The target is a GyrI-like small molecule binding domain-containing protein from Glaciihabitans arcticus: MSMADLTLPVVAHRESEHYVGIAAKVAIADFGTETPKHFDELAAWAKDHGVQPGLEFIKYDVIDMAGVLSMVFCVVTESAVEGDDRVVAGVLPAGDYGTTTLTGTVDEVFDATAVLVGWAKERGVEWDAADTAEGHAFVSRIERYHTGPGENPEVVEIAIKTR

The starting design is a 73-residue minibinder: MTDKERREEIKRRILRIMEEAERLAKEGTDEADNRILDLFIEWMALKKQLPPPEDRDFVREMRQRSFLPISRI

This is the structural model for those sequences.
């Protein structure tokens, strides 16, 4: 069986990171159109506000079984940055994360996530997450893009905070 | 069995996997979650038997359909 290059899943400590982002509720069918739109909007905002953007990532806040996800389209910032009506500012919490990095295509992210989740369940690793009325809520679940969109191969870092 | 018939049987198996994973995702139990992961291992193996260019649109559709059951876990 060939996965594209996938690092061995690990639980690793991560330091906190500042970010700014655009929060949105996105249906799964709309991922293709909404993702570049929000990242482009955030890039324009960062330029207009003199903010030096780091790497792009998606933060998955709530996964609703009806297929609508509460997501934040983010860039890392070196320090705290003030948001506004459109752009939120936040901190990815420090702590232990289950993590794996995919070198391949964005189409393979779900397969890579399945490997990470299966590995974690076999080891008794628990996500920092809860079932809520709005869906399955994660404290910190991210997909970070280390290459530009559409580059081949893509390098996508998947990290989910543990309890 | 012809190659076309073999491909159609594989696609039927993949559809059943997705339907069952969607049903299990609604249960929210540890046992259901473990079964979803087992089904996704089977899905990953089956899609390798449908290499492009044939059935490319079907495989892409099924990959998108697989997102929610696995991402909830």
């Amino acid at each position: 069986m060939s996965m594209a290059d996938l690092t061995l899943p690990v639980v690793a400590h991560r330091e906190s990171e500042h970010y700014v982002g655009i929060a949105a509720k996105v249906a799964i069918a709309d991922f293709g159109t909404e993702t570049p739109k929000h990242f482009d909007e955030l890039a324009a905002w960062a330029k207009d506000h003199g903010v030096q953007p780091g790497l792009e990532f998606i933060k998955y806040d709530v996964i609703d079984m009806a297929g609508v996800l509460s997501m934040v389209f983010c860039v890392v910032t070196e320090s705290a940055v003030e948001g506004d009506d459109r752009v939120v500012a936040g901190v990815l919490p420090a702590g232990d994360y289950g993590t794996t990095t995919l070198t391949g295509t964005v189409d393979e992210v779900f397969d890579a996530t399945a490997v990470l989740v299966g590995w974690a369940k076999e080891r008794g690793v628990e996500w920092d997450a809860a079932d809520t009325a709005e869906g399955h809520a994660f404290v910190s679940r991210i997909e970070r893009y280390h290459t530009g969109p559409g580059e081949n191969p893509e390098v996508v870092e998947i990290a989910i905070k543990t309890r | 069995m012809t190659d076309k018939e073999r491909r159609e049987e594989i696609k039927r198996r993949i559809l059943r996997i997705m339907e069952e994973a969607e049903r299990l995702a609604k249960e929210g139990t540890d046992e259901a979650d473990n079964r979803i992961l087992d089904l996704f291992i089977e899905w990953m193996a089956l899609k390798k038997q449908l290499p492009p260019p044939e059935d490319r649109d079907f495989v892409r559709e099924m990959r998108q359909r697989s997102f929610l059951p696995i991402s909830r876990i």

The site combines a largely nonpolar patch (target Ile28, Tyr60, Ile63, Met65 and Phe110) with a helical face bearing target Asp107, Asp111 and Lys121. Binder helix 3 covers the patch, and helix 2 lies along the helical face. Every structure and effect described here is computed rather than measured.

Trial 1 changes binder asparagine 34 to serine and leucine 68 to tyrosine. Asn34, in helix 2, grazes target Lys121, while Leu68, in helix 3, rests on target Ile28, Met65 and Gly67. The variant scores far below the starting design and cannot be placed reliably on the target. Tyrosine may be too bulky, though either substitution could be responsible.

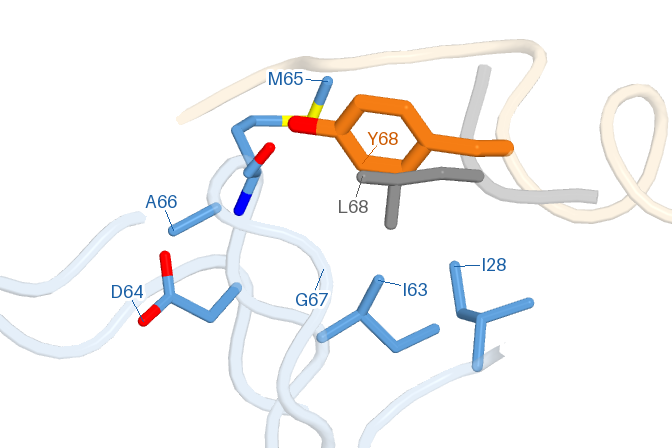
Leucine 68 to tyrosine is overlaid on the earlier pose near target Ile28, Met65 and Gly67, with the old side chain gray, the new one orange and target residues blue. In every panel, a dashed line is a polar contact in that particular model; the text follows the consensus of the predictions, so the two can differ.

Trial 2 converts phenylalanine 67 to arginine in helix 3, where the ring contacts target Ile28, Tyr60, Leu69 and Phe110. This is predicted to diminish binding greatly. No dependable pose emerges, plausibly because burying a charge among these side chains is costly.

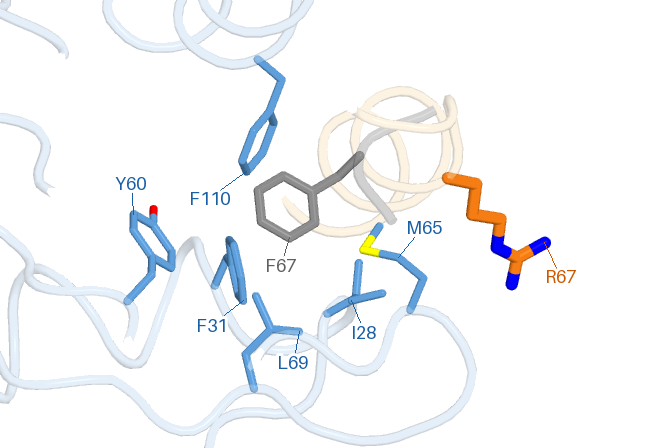
Phenylalanine 67 to arginine is shown among target Ile28, Tyr60, Leu69 and Phe110.

Trial 3 pairs leucine 68 to glutamine with isoleucine 70 to phenylalanine, both in helix 3. Leu68 meets target Ile28, Met65 and Gly67, and Ile70 meets target Ala114. The pair is computed to be strongly unfavorable, and the binder's placement is uncertain. Lost hydrophobic contact, crowding by the new ring, or both may contribute.

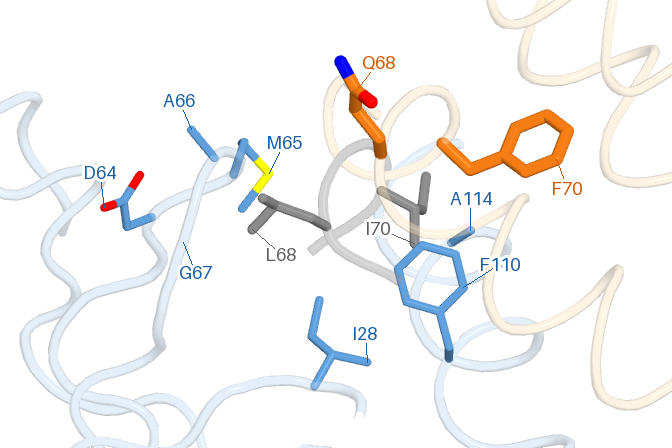
Leucine 68 to glutamine and isoleucine 70 to phenylalanine appear with target Ile28, Met65 and Ala114.

Trial 4 changes methionine 44 to tyrosine, where helix 2 leans on target Asp111. The variant is predicted to bind much more weakly. Its contacts cannot be assigned, but a rigid ring may be harder to accommodate than flexible methionine in this sequence.

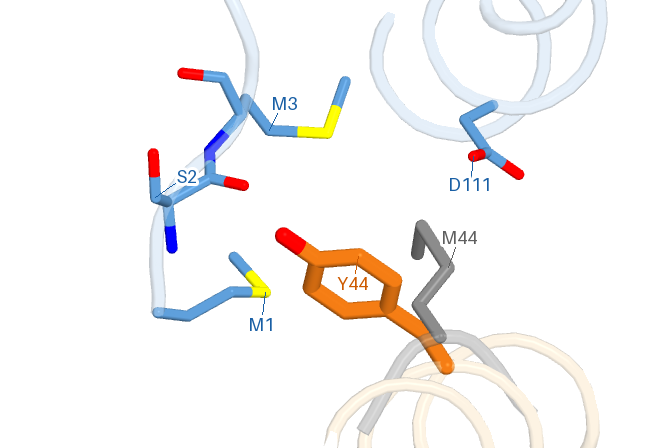
Methionine 44 to tyrosine is overlaid on the earlier pose near target Met3 and Asp111.

Trial 5 takes leucine 24 to alanine, at a helix 1 position with no persistent target contact. It scores below the starting design and lacks a well-defined pose. Shortening this side chain may loosen the binder's own packing.

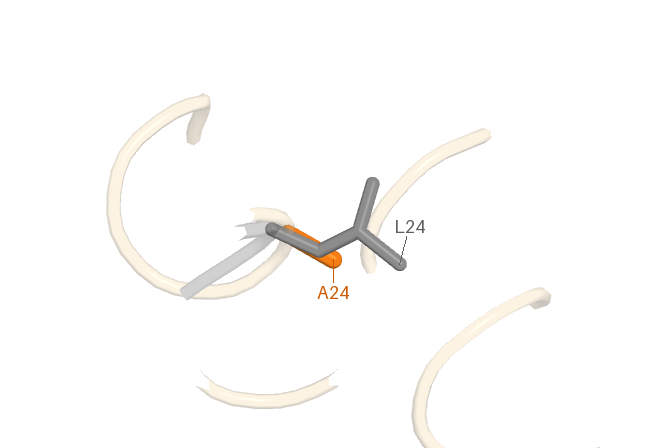
Leucine 24 to alanine is shown, with no target residue close enough to draw.

Trial 6 changes asparagine 34 to aspartate, where the binder's amide only brushes target Lys121. The substitution is predicted to boost binding greatly, and this variant becomes the current lead. Asp34 forms a salt bridge with that lysine, while binder Asp33 gives up its own bridge but stays in contact. Position 34 may present a carboxylate to the lysine at a better angle.

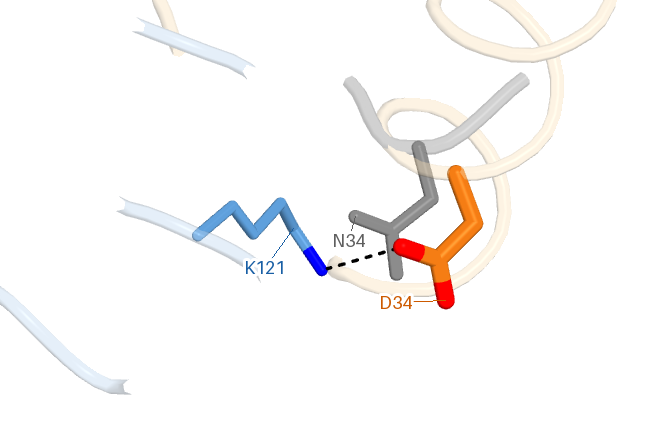
Asparagine 34 to aspartate is shown beside target Lys121.

With Asp34 carried forward, trial 7 converts lysine 48 to arginine, at a helix 2 position that makes no consistent target contact. The variant scores far below the current lead and has no reliable pose. Charge is conserved, and the contacts do not explain the loss.

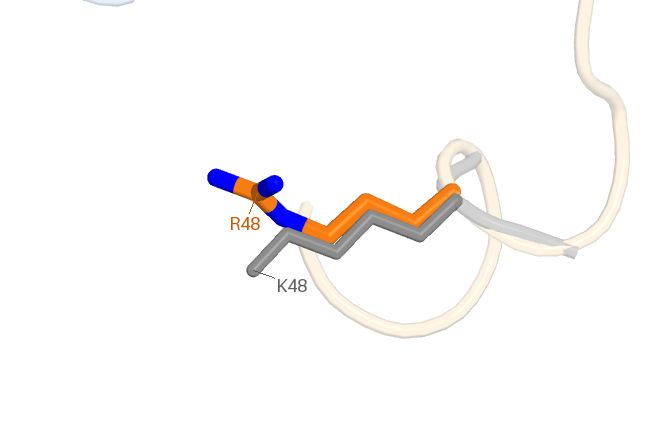
Lysine 48 to arginine is overlaid on the earlier pose, with no target residue close enough to draw.

Trial 8 combines arginine 63 to lysine with phenylalanine 67 to tryptophan in helix 3. Arg63 touches target Asp107 and Phe110 and forms a salt bridge with target Asp111; Phe67 sits among target Ile28, Tyr60, Ile63, Leu69 and Phe110. The combination is computed to be highly unfavorable. Lys63 still touches Phe110 but bridges to Asp107 instead of Asp111, and Trp67 keeps the old ring's partners while adding target Thr113. Losing the Asp111 bridge or fitting the larger indole may outweigh the added contact.

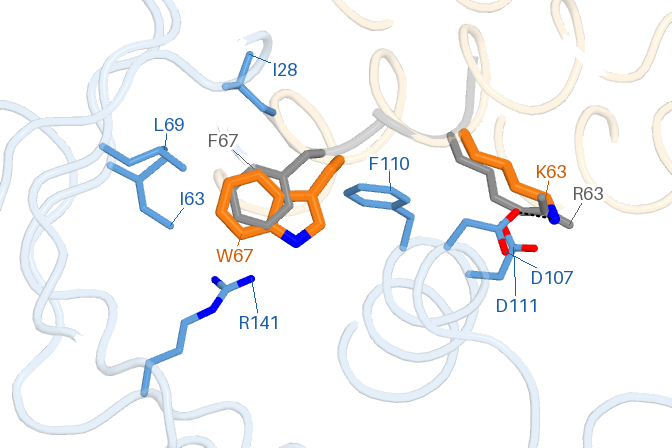
Arginine 63 to lysine and phenylalanine 67 to tryptophan appear with target Ile28, Asp107, Phe110 and Asp111.

Trial 9 changes leucine 37 to arginine and leucine 68 to isoleucine. Leu37, in helix 2, lies against target Gly118 and Lys121, and Leu68 against target Ile28, Met65 and Gly67. Binding is predicted to be much weaker, with no clear docking arrangement. Arginine could repel the target lysine, and β-branched isoleucine could fit poorly, but the trial does not separate them.

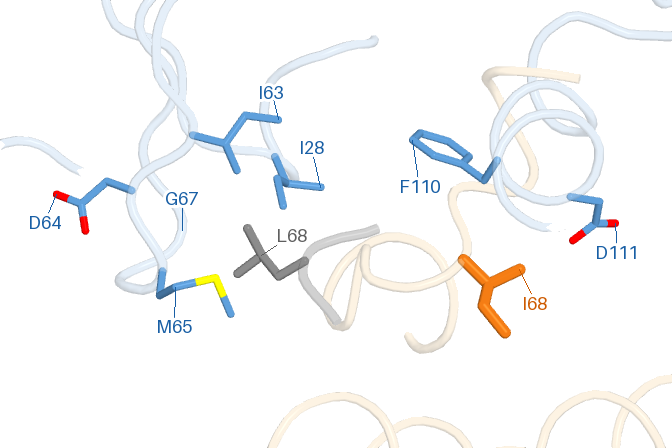
Leucine 68 to isoleucine is overlaid on the earlier pose near target Ile28, Met65 and Gly67.

Trial 10 takes phenylalanine 40 to leucine and leucine 68 to alanine. Phe40, in helix 2, skims target Ala114, while Leu68 covers target Ile28, Met65 and Gly67. The result scores far below the current lead, and its interface is unresolved. Both side chains shrink, so lost nonpolar packing is a plausible cause.

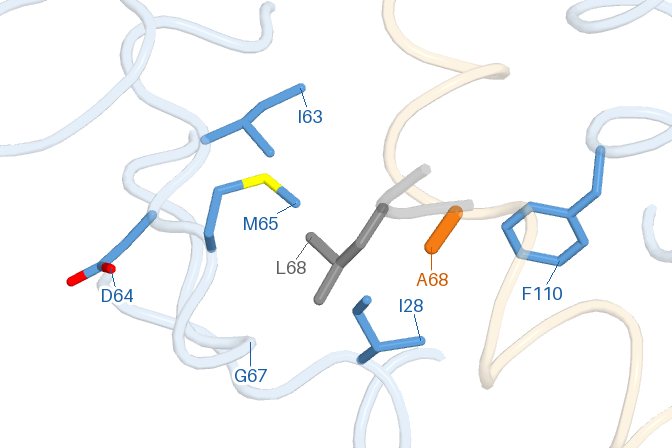
Leucine 68 to alanine is overlaid on the earlier pose near target Ile28, Ile63 and Met65.

Trial 11 applies methionine 44 to tyrosine to the current lead, in which Met44 touches target Asp111 and Val115. This is predicted to diminish binding sharply, and no trustworthy pose results. Binder Asp34 apparently does not suffice to accommodate the ring.

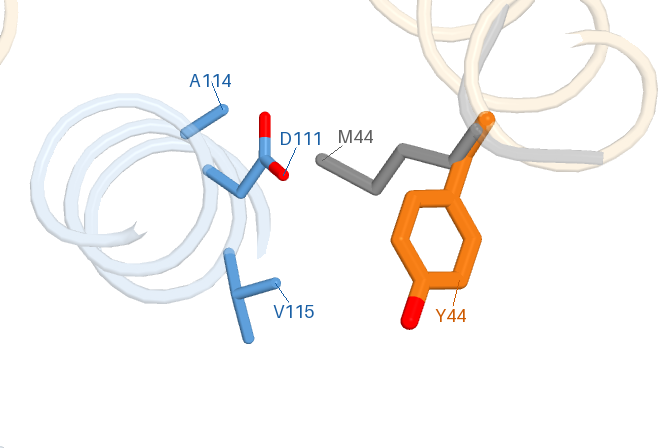
Methionine 44 to tyrosine is overlaid on the earlier pose near target Asp111, Ala114 and Val115.

Trial 12 converts isoleucine 70 to glutamine, where the binder rests on target Ala114 and Val117. The change is computed to be very unfavorable and leaves the pose in doubt. A polar amide probably matches these small hydrocarbon side chains poorly.

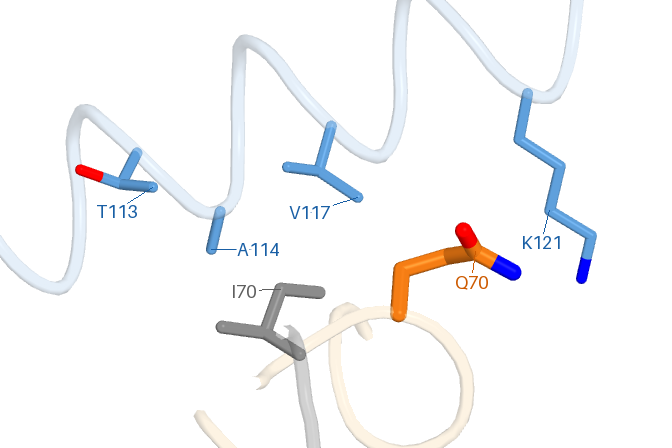
Isoleucine 70 to glutamine is shown with target Thr113, Ala114 and Val117.

Trial 13 introduces leucine 24 to alanine into the current lead, where Leu24 has no lasting target contact. The variant scores far below that lead. Ala24 makes no such contact either, which again suggests an effect on the binder's fold.

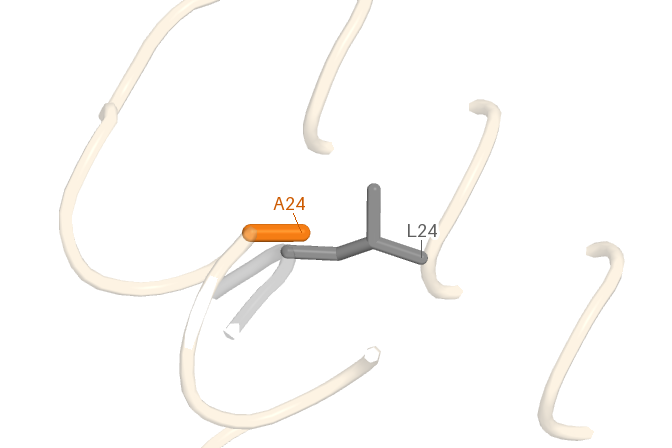
Leucine 24 to alanine appears with no target residue in drawing range.

Trial 14 couples methionine 44 to tyrosine with serine 66 to methionine. Met44 contacts target Asp111 and Val115, and Ser66, in helix 3, just reaches target Phe110. The variant is predicted to bind more tightly and becomes the current lead, carrying both substitutions forward. Tyr44 rests on Asp111, and Met66 has no stable target contact. Elsewhere, binder Asp30 gains a salt bridge to target Lys121, binder Phe40 settles on target Asp111 and Ala114, and binder Phe67 loses target Leu69. Since only Met66 distinguishes this variant from trial 11, it appears to make the tyrosine acceptable, perhaps by adjusting how the binder's helices pack. Its effect without Tyr44 is untested.

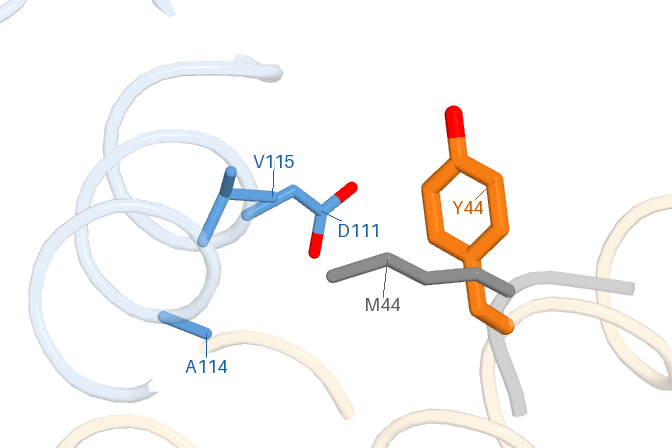
Methionine 44 to tyrosine is shown with target Asp111, Ala114 and Val115.

Trial 15 changes tyrosine 44 to phenylalanine, removing the hydroxyl from the ring that contacts target Asp111. The variant scores below the current lead. Phe44 keeps that contact and adds target Met3. The hydroxyl may suit the polar surroundings, although no hydrogen bond to the target is evident.

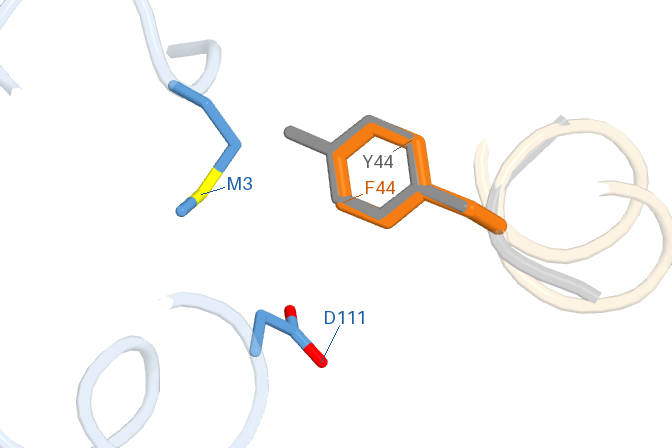
Tyrosine 44 to phenylalanine is shown beside target Met3 and Asp111.

Trial 16 takes glutamine 64 to leucine and serine 71 to glycine in helix 3. Gln64 touches target Ile28 and Phe110 and hydrogen-bonds to the Ile28 backbone; Ser71 touches target Ile63 and hydrogen-bonds to target Arg141. Together the substitutions are predicted to diminish binding. Leu64 retains the packing without the hydrogen bond, and Gly71 has only a backbone hydrogen bond to Arg141. Binder Arg72 loses its salt bridge to target Asp131, binder Phe67 trades target Thr113 for Leu69, and binder Ala25 gains target Met65. Lost polar interactions or glycine's flexibility may explain the decline.

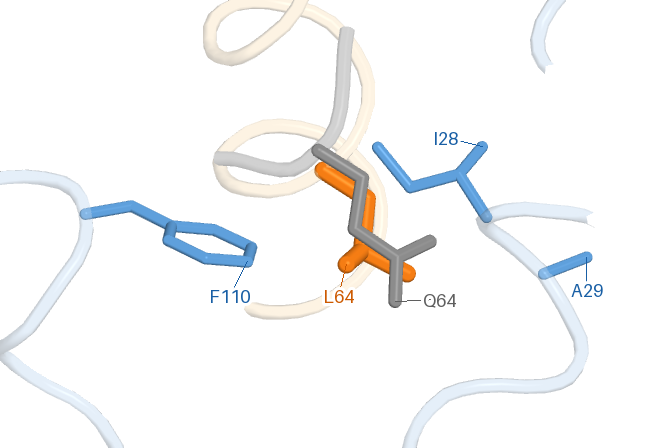
Glutamine 64 to leucine is shown with target Ile28, Ala29 and Phe110.

The best design overall, from trial 14, carries Asp34, Tyr44 and Met66 and scores far above the start: MTDKERREEIKRRILRIMEEAERLAKEGTDEADDRILDLFIEWYALKKQLPPPEDRDFVREMRQRMFLPISRI

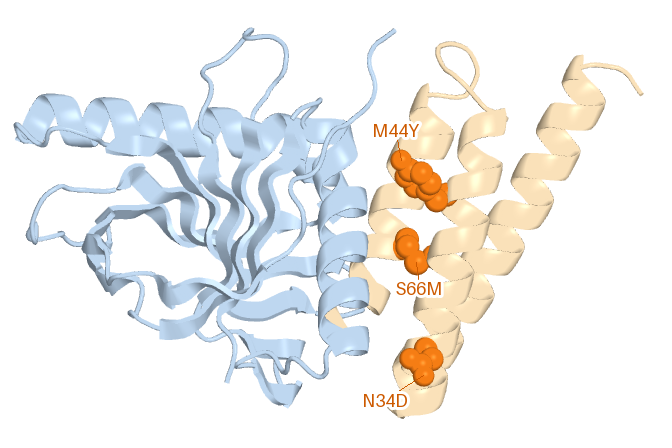
The final complex is shown with the target pale blue, the binder pale orange and side chains that differ from the start as orange spheres.

The predictions favor a hydrophobic face on binder helix 3, with Phe67 and Leu68 over the patch around target Ile28 and Ile70 against target Ala114 and Val117. They also favor complementary charges: binder Asp34 and Asp30 at target Lys121, binder Lys47 and Arg63 at target Asp111, and binder Arg72 at target Asp131. In the binder, Gln64 and Ser71 supply hydrogen bonds, while Leu37, Phe40 and Tyr44 add packing, with the tyrosine favored only alongside Met66. The predictions argue against charge at binder position 67, a polar amide at 70, truncating Leu24 and placing arginine at 48, even though the last two positions lack steady target contacts. Leu68 is prudent to keep, since every variant replacing it scores far lower, although each also carries a second substitution.